Side chains at the interface of a minibinder and an ACT domain

The surface covered by the binder comprised a helix, the loop leading into it and the exposed edge of a beta sheet. It belonged to an ACT domain-containing protein from Floricoccus. All structures here were computed rather than measured, and each change in binding reflects how a predictive model judged that variant's interface.

Target sequence: MTIDTEFPVHKLKALLSNKAGVLGRVMTVLTRMQVNVLSVHADVTENPDISEIIFTFTENNKGETELVSKQLRRQVDVLDVENLTEY

Starting binder, 91 residues: MESSEEFRRRLRAHVKPLKEFFIEKIKKPDAGSISVNVSALSEEIARKFGFSLDESRVVLAASISYLLHGGSDFEVTFEAAADVLEEFLNQ

Predicted starting complex, target first:
Amino acid sequence: MTIDTEFPVHKLKALLSNKAGVLGRVMTVLTRMQVNVLSVHADVTENPDISEIIFTFTENNKGETELVSKQLRRQVDVLDVENLTEY
Amino acid sequence: MESSEEFRRRLRAHVKPLKEFFIEKIKKPDAGSISVNVSALSEEIARKFGFSLDESRVVLAASISYLLHGGSDFEVTFEAAADVLEEFLNQ
């Protein structure tokens, strides 16, 4: 990522239940919100039932990162969402 | 509805090649950690297997889940992906 991009890049950390389909559903939520997902970093946690997912993405409008976080928190099996964006 | 049934048929027809593709493409040198360029890999999946970009993102998410944990067989993981996509297309 370059510092001088036209579109700000945001980073969210989500804790997801380790069940089939959960990450896929997250991706469809982001798609419906017109969020352009750039990368995914997925890690297991000490709890084998929970995965840690870090998304980077761009958004069309300022302030959408908080709306994205709110929509993700509404999803079944999304246990936590934290905004990690650094400006 | 017809696109959902067609997606399931294509997914089932490509399960083995998709598994081989993801094992080769997303090499996992450390247990429990995967990092993926979503844009690039989704485009490659769409090109190689004839999915739309939206379908490819769901397929990619399923593959990440499979590789991260390895507890489910690949087919079970992709049936869940088909359910997710059906939900998305019906909204």

The binder's strand paired with the target's sheet edge, from V40 to V44. Its third helix lay against target L23 and the sheet, while its fourth ran from target A20 to R32. Each candidate was built on the best design so far, the incumbent, and compared with it. Substitutions always refer to the binder.

I64Y with L68S was a probable severe impairment to binding. In the third helix, I64 had rested on target L23 and V40, and L68 on target A42, D43 and V44. The candidate had no reliable pose, perhaps because tyrosine crowded this largely nonpolar patch or serine left it uncovered.

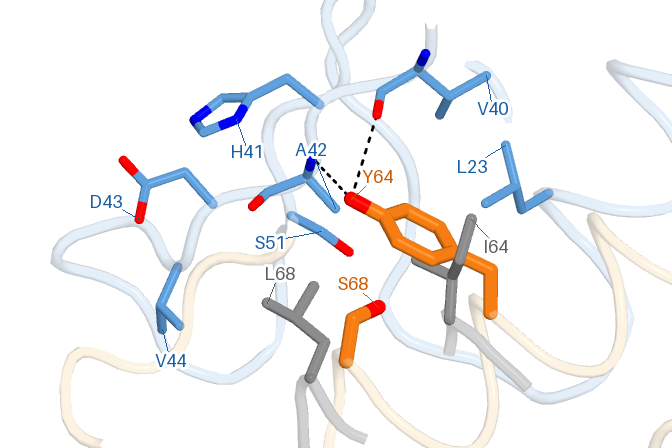
I64Y and L68S near target L23, V40 and A42 to V44, with old side chains gray, new ones orange and target residues blue. Throughout, dashed lines are the polar contacts of just the one model drawn; the text follows the consensus of the predictions, so the two can differ.

Given Q91S, the candidate was expected to roughly equal the incumbent. The terminal glutamine had both lain against target R32 and hydrogen-bonded to it. Serine kept only the bond, suggesting that the packing mattered little.

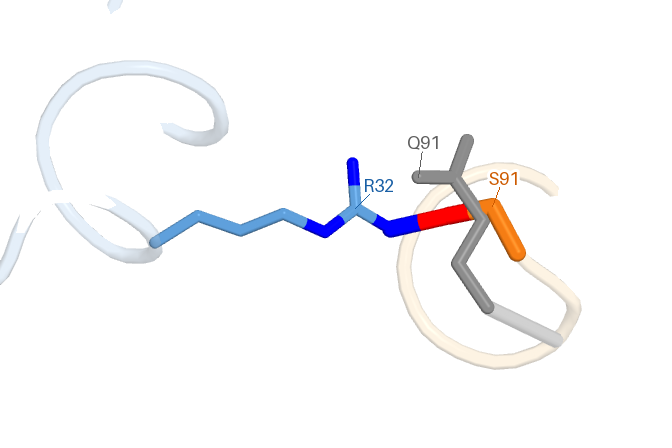
Q91S beside target R32.

Carrying I34P, H69Y and V84N, the binder was predicted to attach far less firmly. Strand residue I34 had made a backbone hydrogen bond with target A42, H69 had bonded to target N18 and S51, and V84 had sat against the start of the target helix. No dependable pose emerged. Proline lacks the amide hydrogen used in strand pairing, making it one plausible culprit.

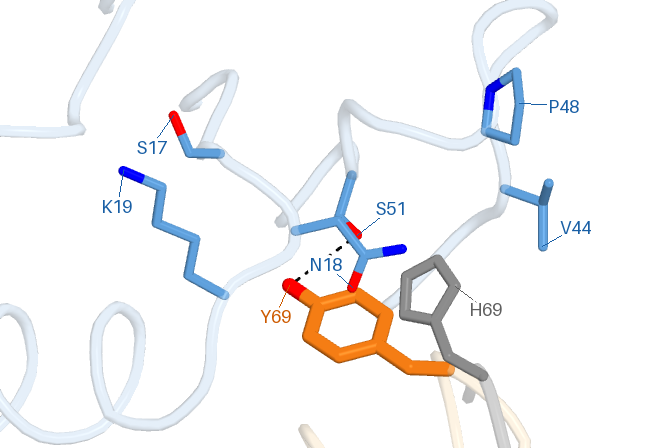
H69Y among target N18, K19, V44 and S51.

S33R did essentially nothing to predicted binding. Just before the binder's strand, arginine replaced serine's hydrogen bond to target D43 with a salt bridge. However, binder G32 lost its backbone bond to target V44, which may have offset any gain.

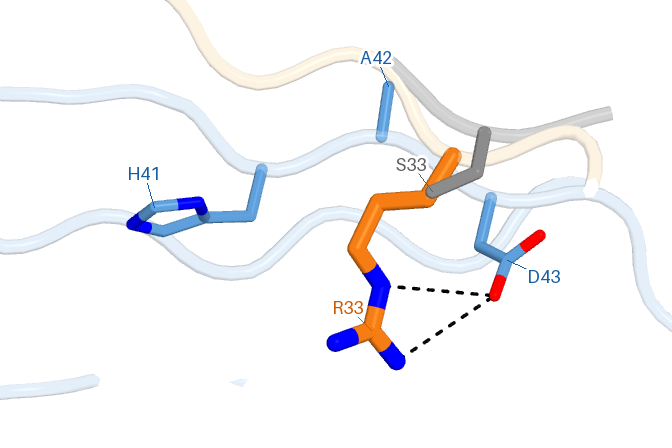
S33R beside target H41, A42 and D43.

V36L, D54S and V84N together were a probable large impairment. V36 had paired with target V40, and D54, in the third helix, had grazed target T31. The model could not place this candidate with confidence. Polar asparagine may have suited V84's close fit against target G21, G24 and R25 poorly, though it was never tried alone.

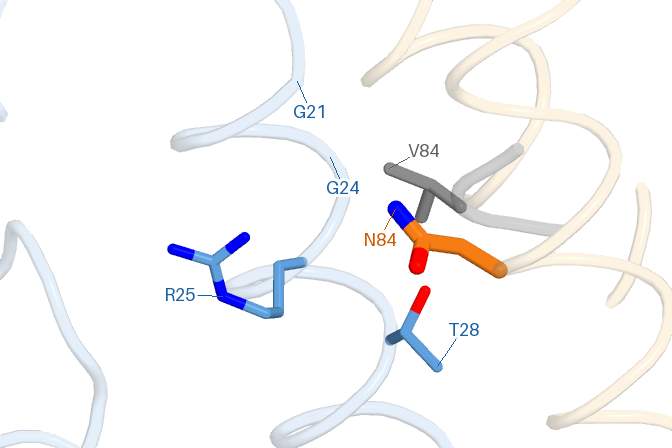
V84N facing target G21, G24, R25 and T28.

With Q91N, the candidate was expected to match the incumbent. Asparagine scarcely reached target R32, giving up even the hydrogen bond, so the binder's terminal side chain appeared dispensable.

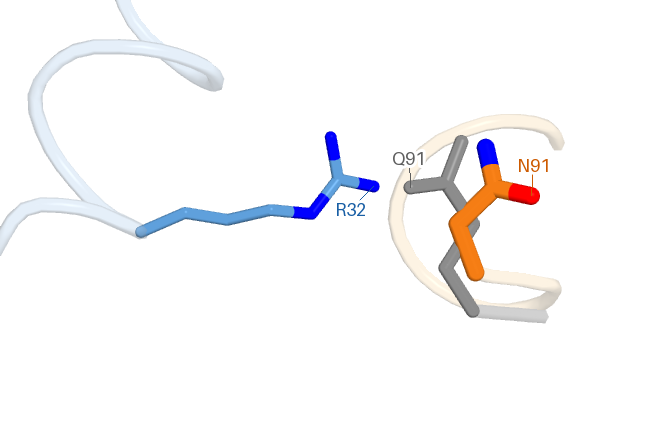
Q91N near target R32.

Bearing V36M, L68H and H69Y, the binder was predicted to hold less firmly. M36 preserved strand pairing, and H68 retained leucine's contacts while bonding to target S51. Y69 lay against target N18 and K19 but lost histidine's hydrogen bonds, and the bond from binder G32 to target V44 disappeared. Those losses, or a polar ring replacing leucine, could explain the decline.

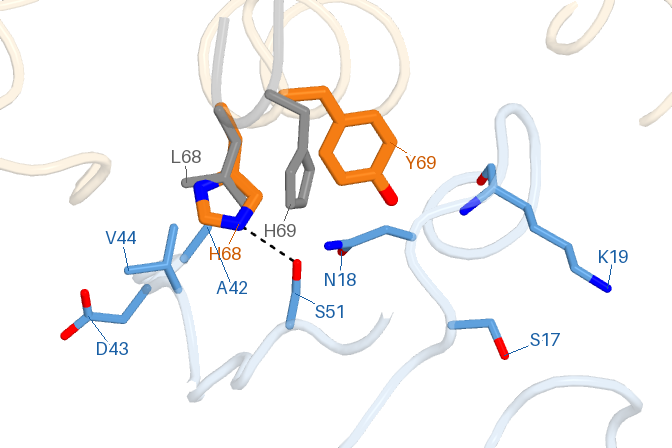
L68H and H69Y near target N18, K19, A42 to V44 and S51.

The combination of V36Y, L68F and H69N reduced predicted binding. Y36 added packing on target V40, F68 reached target L23 and S51, and N69 turned to target A20 and G21. Meanwhile binder A61, A80 and V84 left target L23, A20 and G21, respectively. The larger rings may have pushed the binder out of its seat.

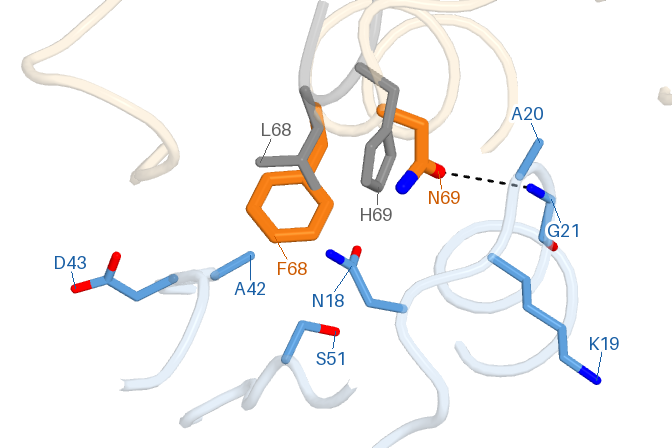
L68F and H69N near target N18 to G21, A42 and D43, with the old binder laid onto the new pose.

G32Y, V36Y and A61W amounted to a probable steep loss of binding, and yielded no trustworthy pose. G32 and V36 had bonded to the target's sheet edge through their backbones, while A61 had nestled against target L23. Tryptophan probably needed more room than alanine's site offered, although either tyrosine could have contributed.

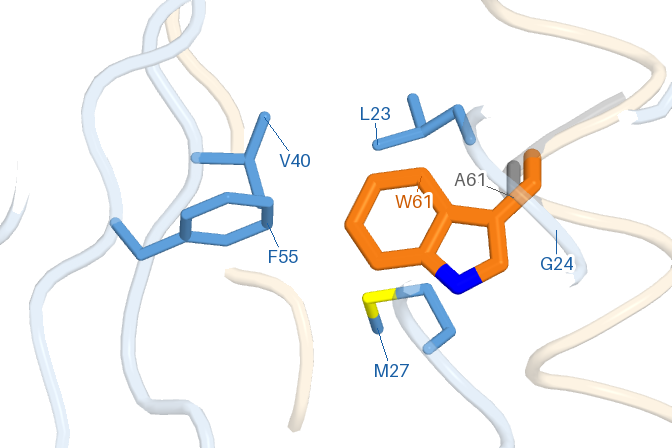
A61W near target L23, G24, M27 and V40, with the variant laid onto the earlier design's pose.

Given I34N, H69K and A80M, the candidate was expected to fall short of the incumbent. M80 still met target A20, but K69 only brushed the target loop, without histidine's hydrogen bonds. Backbone bonds from binder positions 32 and 34 to target V44 and A42 also vanished. Asparagine favors strands less than isoleucine does, so the pairing may have frayed.

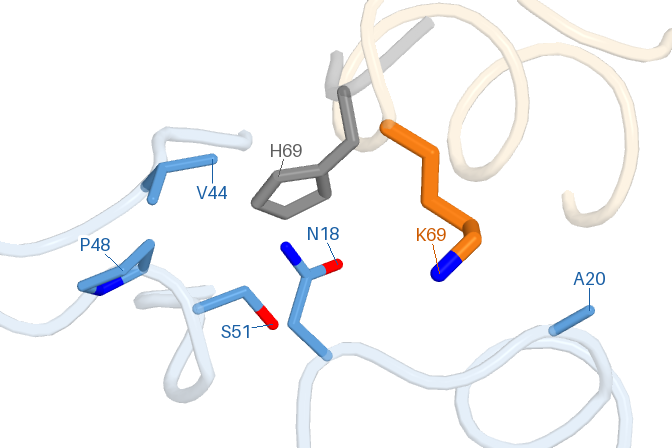
H69K near target N18, A20 and S51.

With D54P and F88Y, the binder was predicted to attach more firmly. Proline packed against target T31, which aspartate had hardly reached, suggesting that an uncharged, nonpolar group suited this spot. In the fourth helix, Y88 kept phenylalanine's contacts with target T28 and R32 and added a backbone hydrogen bond to R32. Binder S39 also gained a backbone bond with target L38. Both substitutions entered the new incumbent, their shares unresolved.

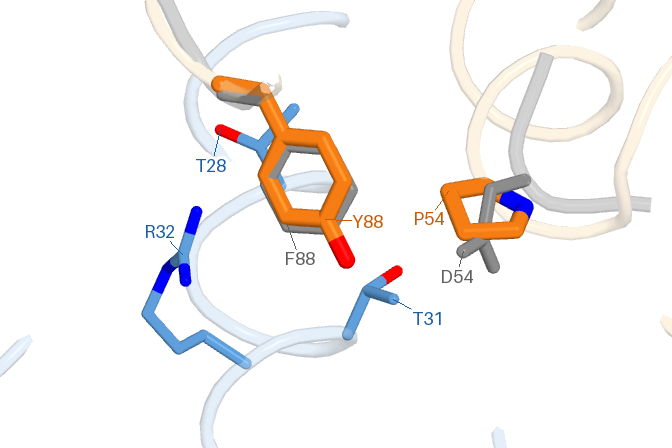
F88Y and D54P against target T28, T31 and R32.

S33N, V36T and E87K sharply reduced predicted binding. T36 maintained its pairing, but N33 lost serine's hydrogen bonds to target H41 and D43, and binder S39 lost its new backbone bond. E87K removed the fourth helix's salt bridge with target R25 and put a positive charge near that arginine, a likely part of the cost.

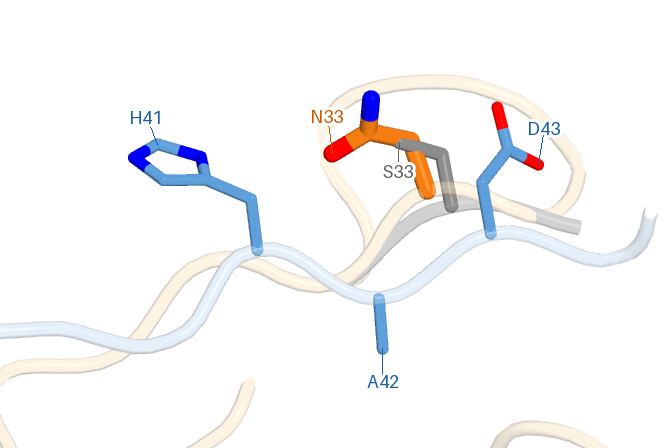
S33N beside target H41, A42 and D43.

S35E, S65T and H69N were a probable improvement. On the strand, glutamate added a hydrogen bond to target H41, where serine had only packed. T65 lightly touched the target loop, and N69 kept the bond to target N18 while dropping that to S51. Binder G32 and S33 lost hydrogen bonds, yet this candidate became the incumbent. H69N had also appeared in a losing candidate, so its own effect remained uncertain.

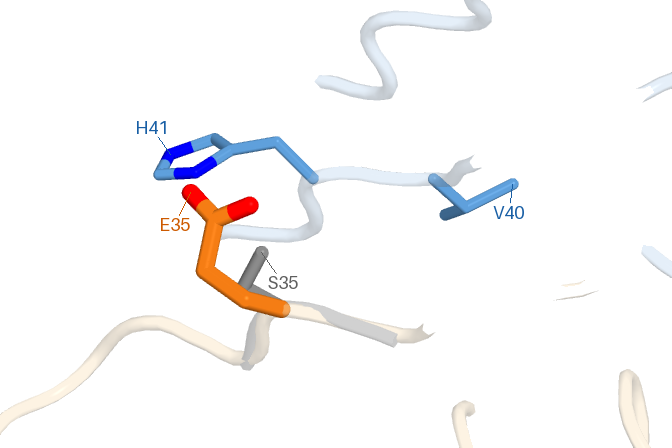
S35E beside target V40 and H41.

Given S39E, P54V and V58L, the candidate was expected to surpass the incumbent. In the second helix, E39 hydrogen-bonded to target N36, lay against target L38 and extended the backbone pairing to target V37. V54 retained proline's contact with target T31, while L58 settled onto target G24 and T28, which valine had merely skimmed. Longer side chains plausibly closed gaps on both sheet and helix. All three were carried forward.

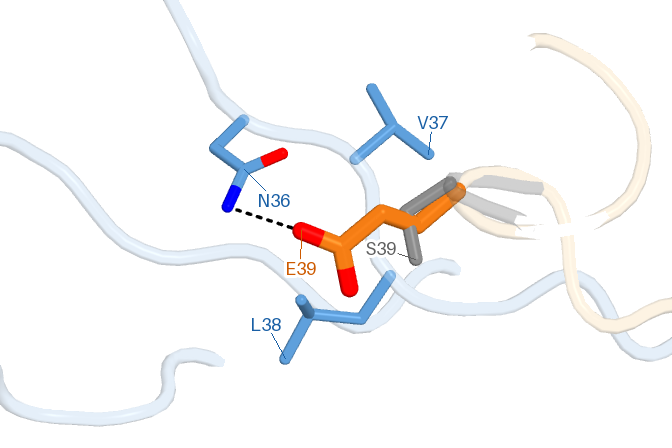
S39E along target N36, V37 and L38.

Carrying I34V and L85Y, the binder was predicted to attach about as firmly as before. Valine, beta-branched like isoleucine, preserved the backbone bond to target A42, and neither residue at position 85 steadily contacted the target. Binder G32 and S33 regained hydrogen bonds without evident benefit, and the incumbent stayed.

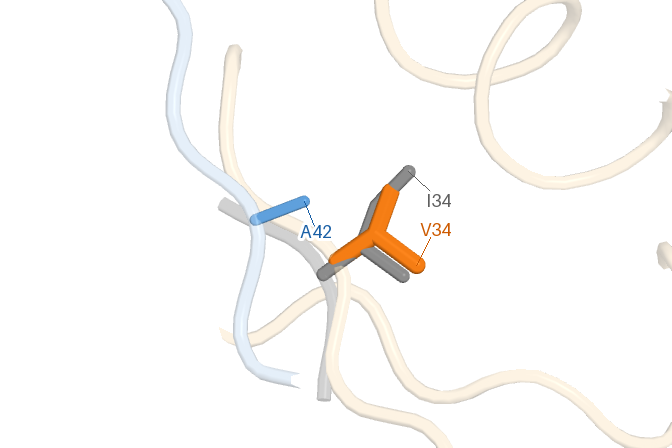
I34V opposite target A42.

A61K, I64F and L68E greatly reduced predicted binding, leaving no credible pose. A61 and I64 had covered target L23, and L68 had lain across target A42 to V44. Burying charges there would probably be costly, particularly glutamate near target D43, and phenylalanine may have added crowding.

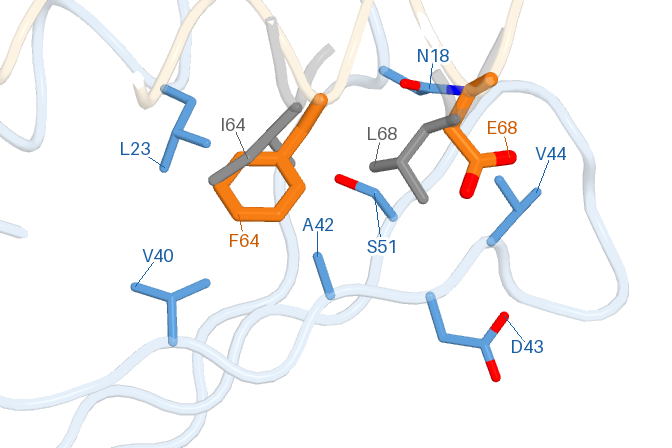
L68E and I64F near target L23, V40 and A42 to V44, with the variant laid onto the earlier design's pose.

T77Y alone was a probable improvement. From the fourth helix, threonine had only just reached target A20, whereas tyrosine packed against it, and binder T65 now rested on target K19. The broad ring apparently covered the target loop better, and this candidate became the incumbent.

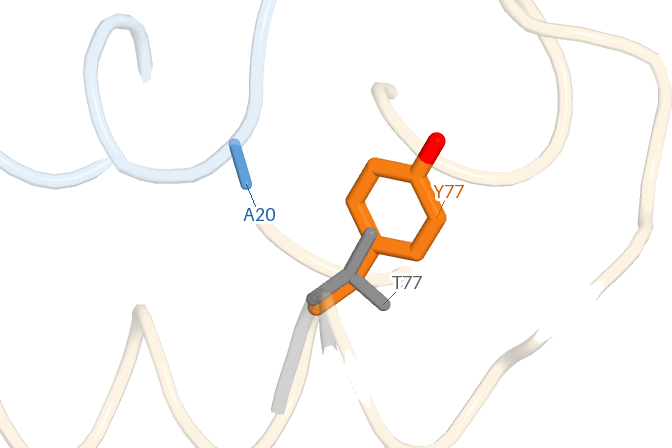
T77Y beside target A20.

With V36L, I64R and L68V, the candidate was expected to fall far short of the incumbent. L36 kept its backbone bond and R64 still touched target L23, though it brought a charge to a nonpolar site. V68, apparently too short, lost steady contact with the target, and binder S33 and E35 came away from target D43 and H41.

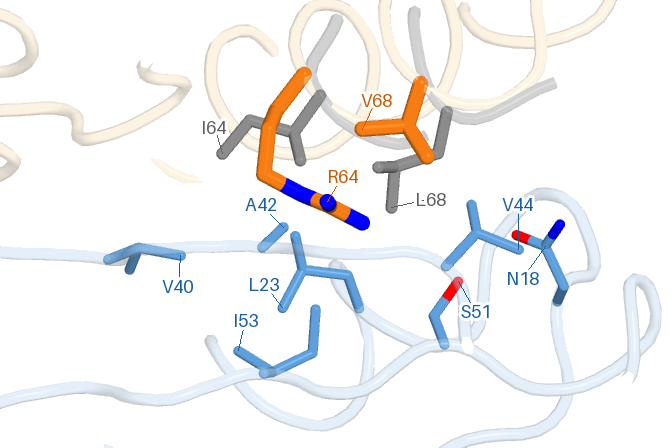
L68V and I64R near target L23, V40, A42 and V44.

The best design overall was therefore the T77Y candidate, which also carried S35E, S39E, D54V, V58L, S65T, H69N and F88Y. It had a confidently modelled interface and was predicted to bind far better than the starting design.

Final binder: MESSEEFRRRLRAHVKPLKEFFIEKIKKPDAGSIEVNVEALSEEIARKFGFSLVESRLVLAASITYLLNGGSDFEVYFEAAADVLEEYLNQ

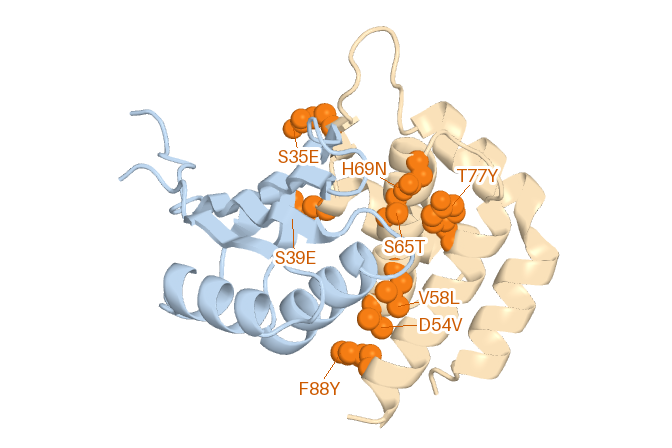
The final complex, with the target pale blue, the binder pale orange and side chains that differ from the start as orange spheres.

Along the target's sheet edge, the predictions favored backbone pairing through binder positions 34 to 39, with isoleucine or valine at 34, valine at 36 and glutamates at 35 and 39 reaching target H41 and N36. Over target L23 and A42 to V44, they favored the nonpolar trio A61, I64 and L68. Every candidate that altered this trio fared worse, though always with several substitutions at once.

Along the target helix, the favored binder had nonpolar residues at 54, 58 and 84, R57 bonding to target T31, E87 facing target R25 and an aromatic ring at 88. At the target loop, it kept a hydrogen bond from position 69 to N18 and set Y77 against A20, the only gain traced to a single substitution. Position 91 mattered little. The predictions argued against proline or asparagine at 34, a positive charge at 87, and extra bulk, polarity or shortening in the nonpolar trio.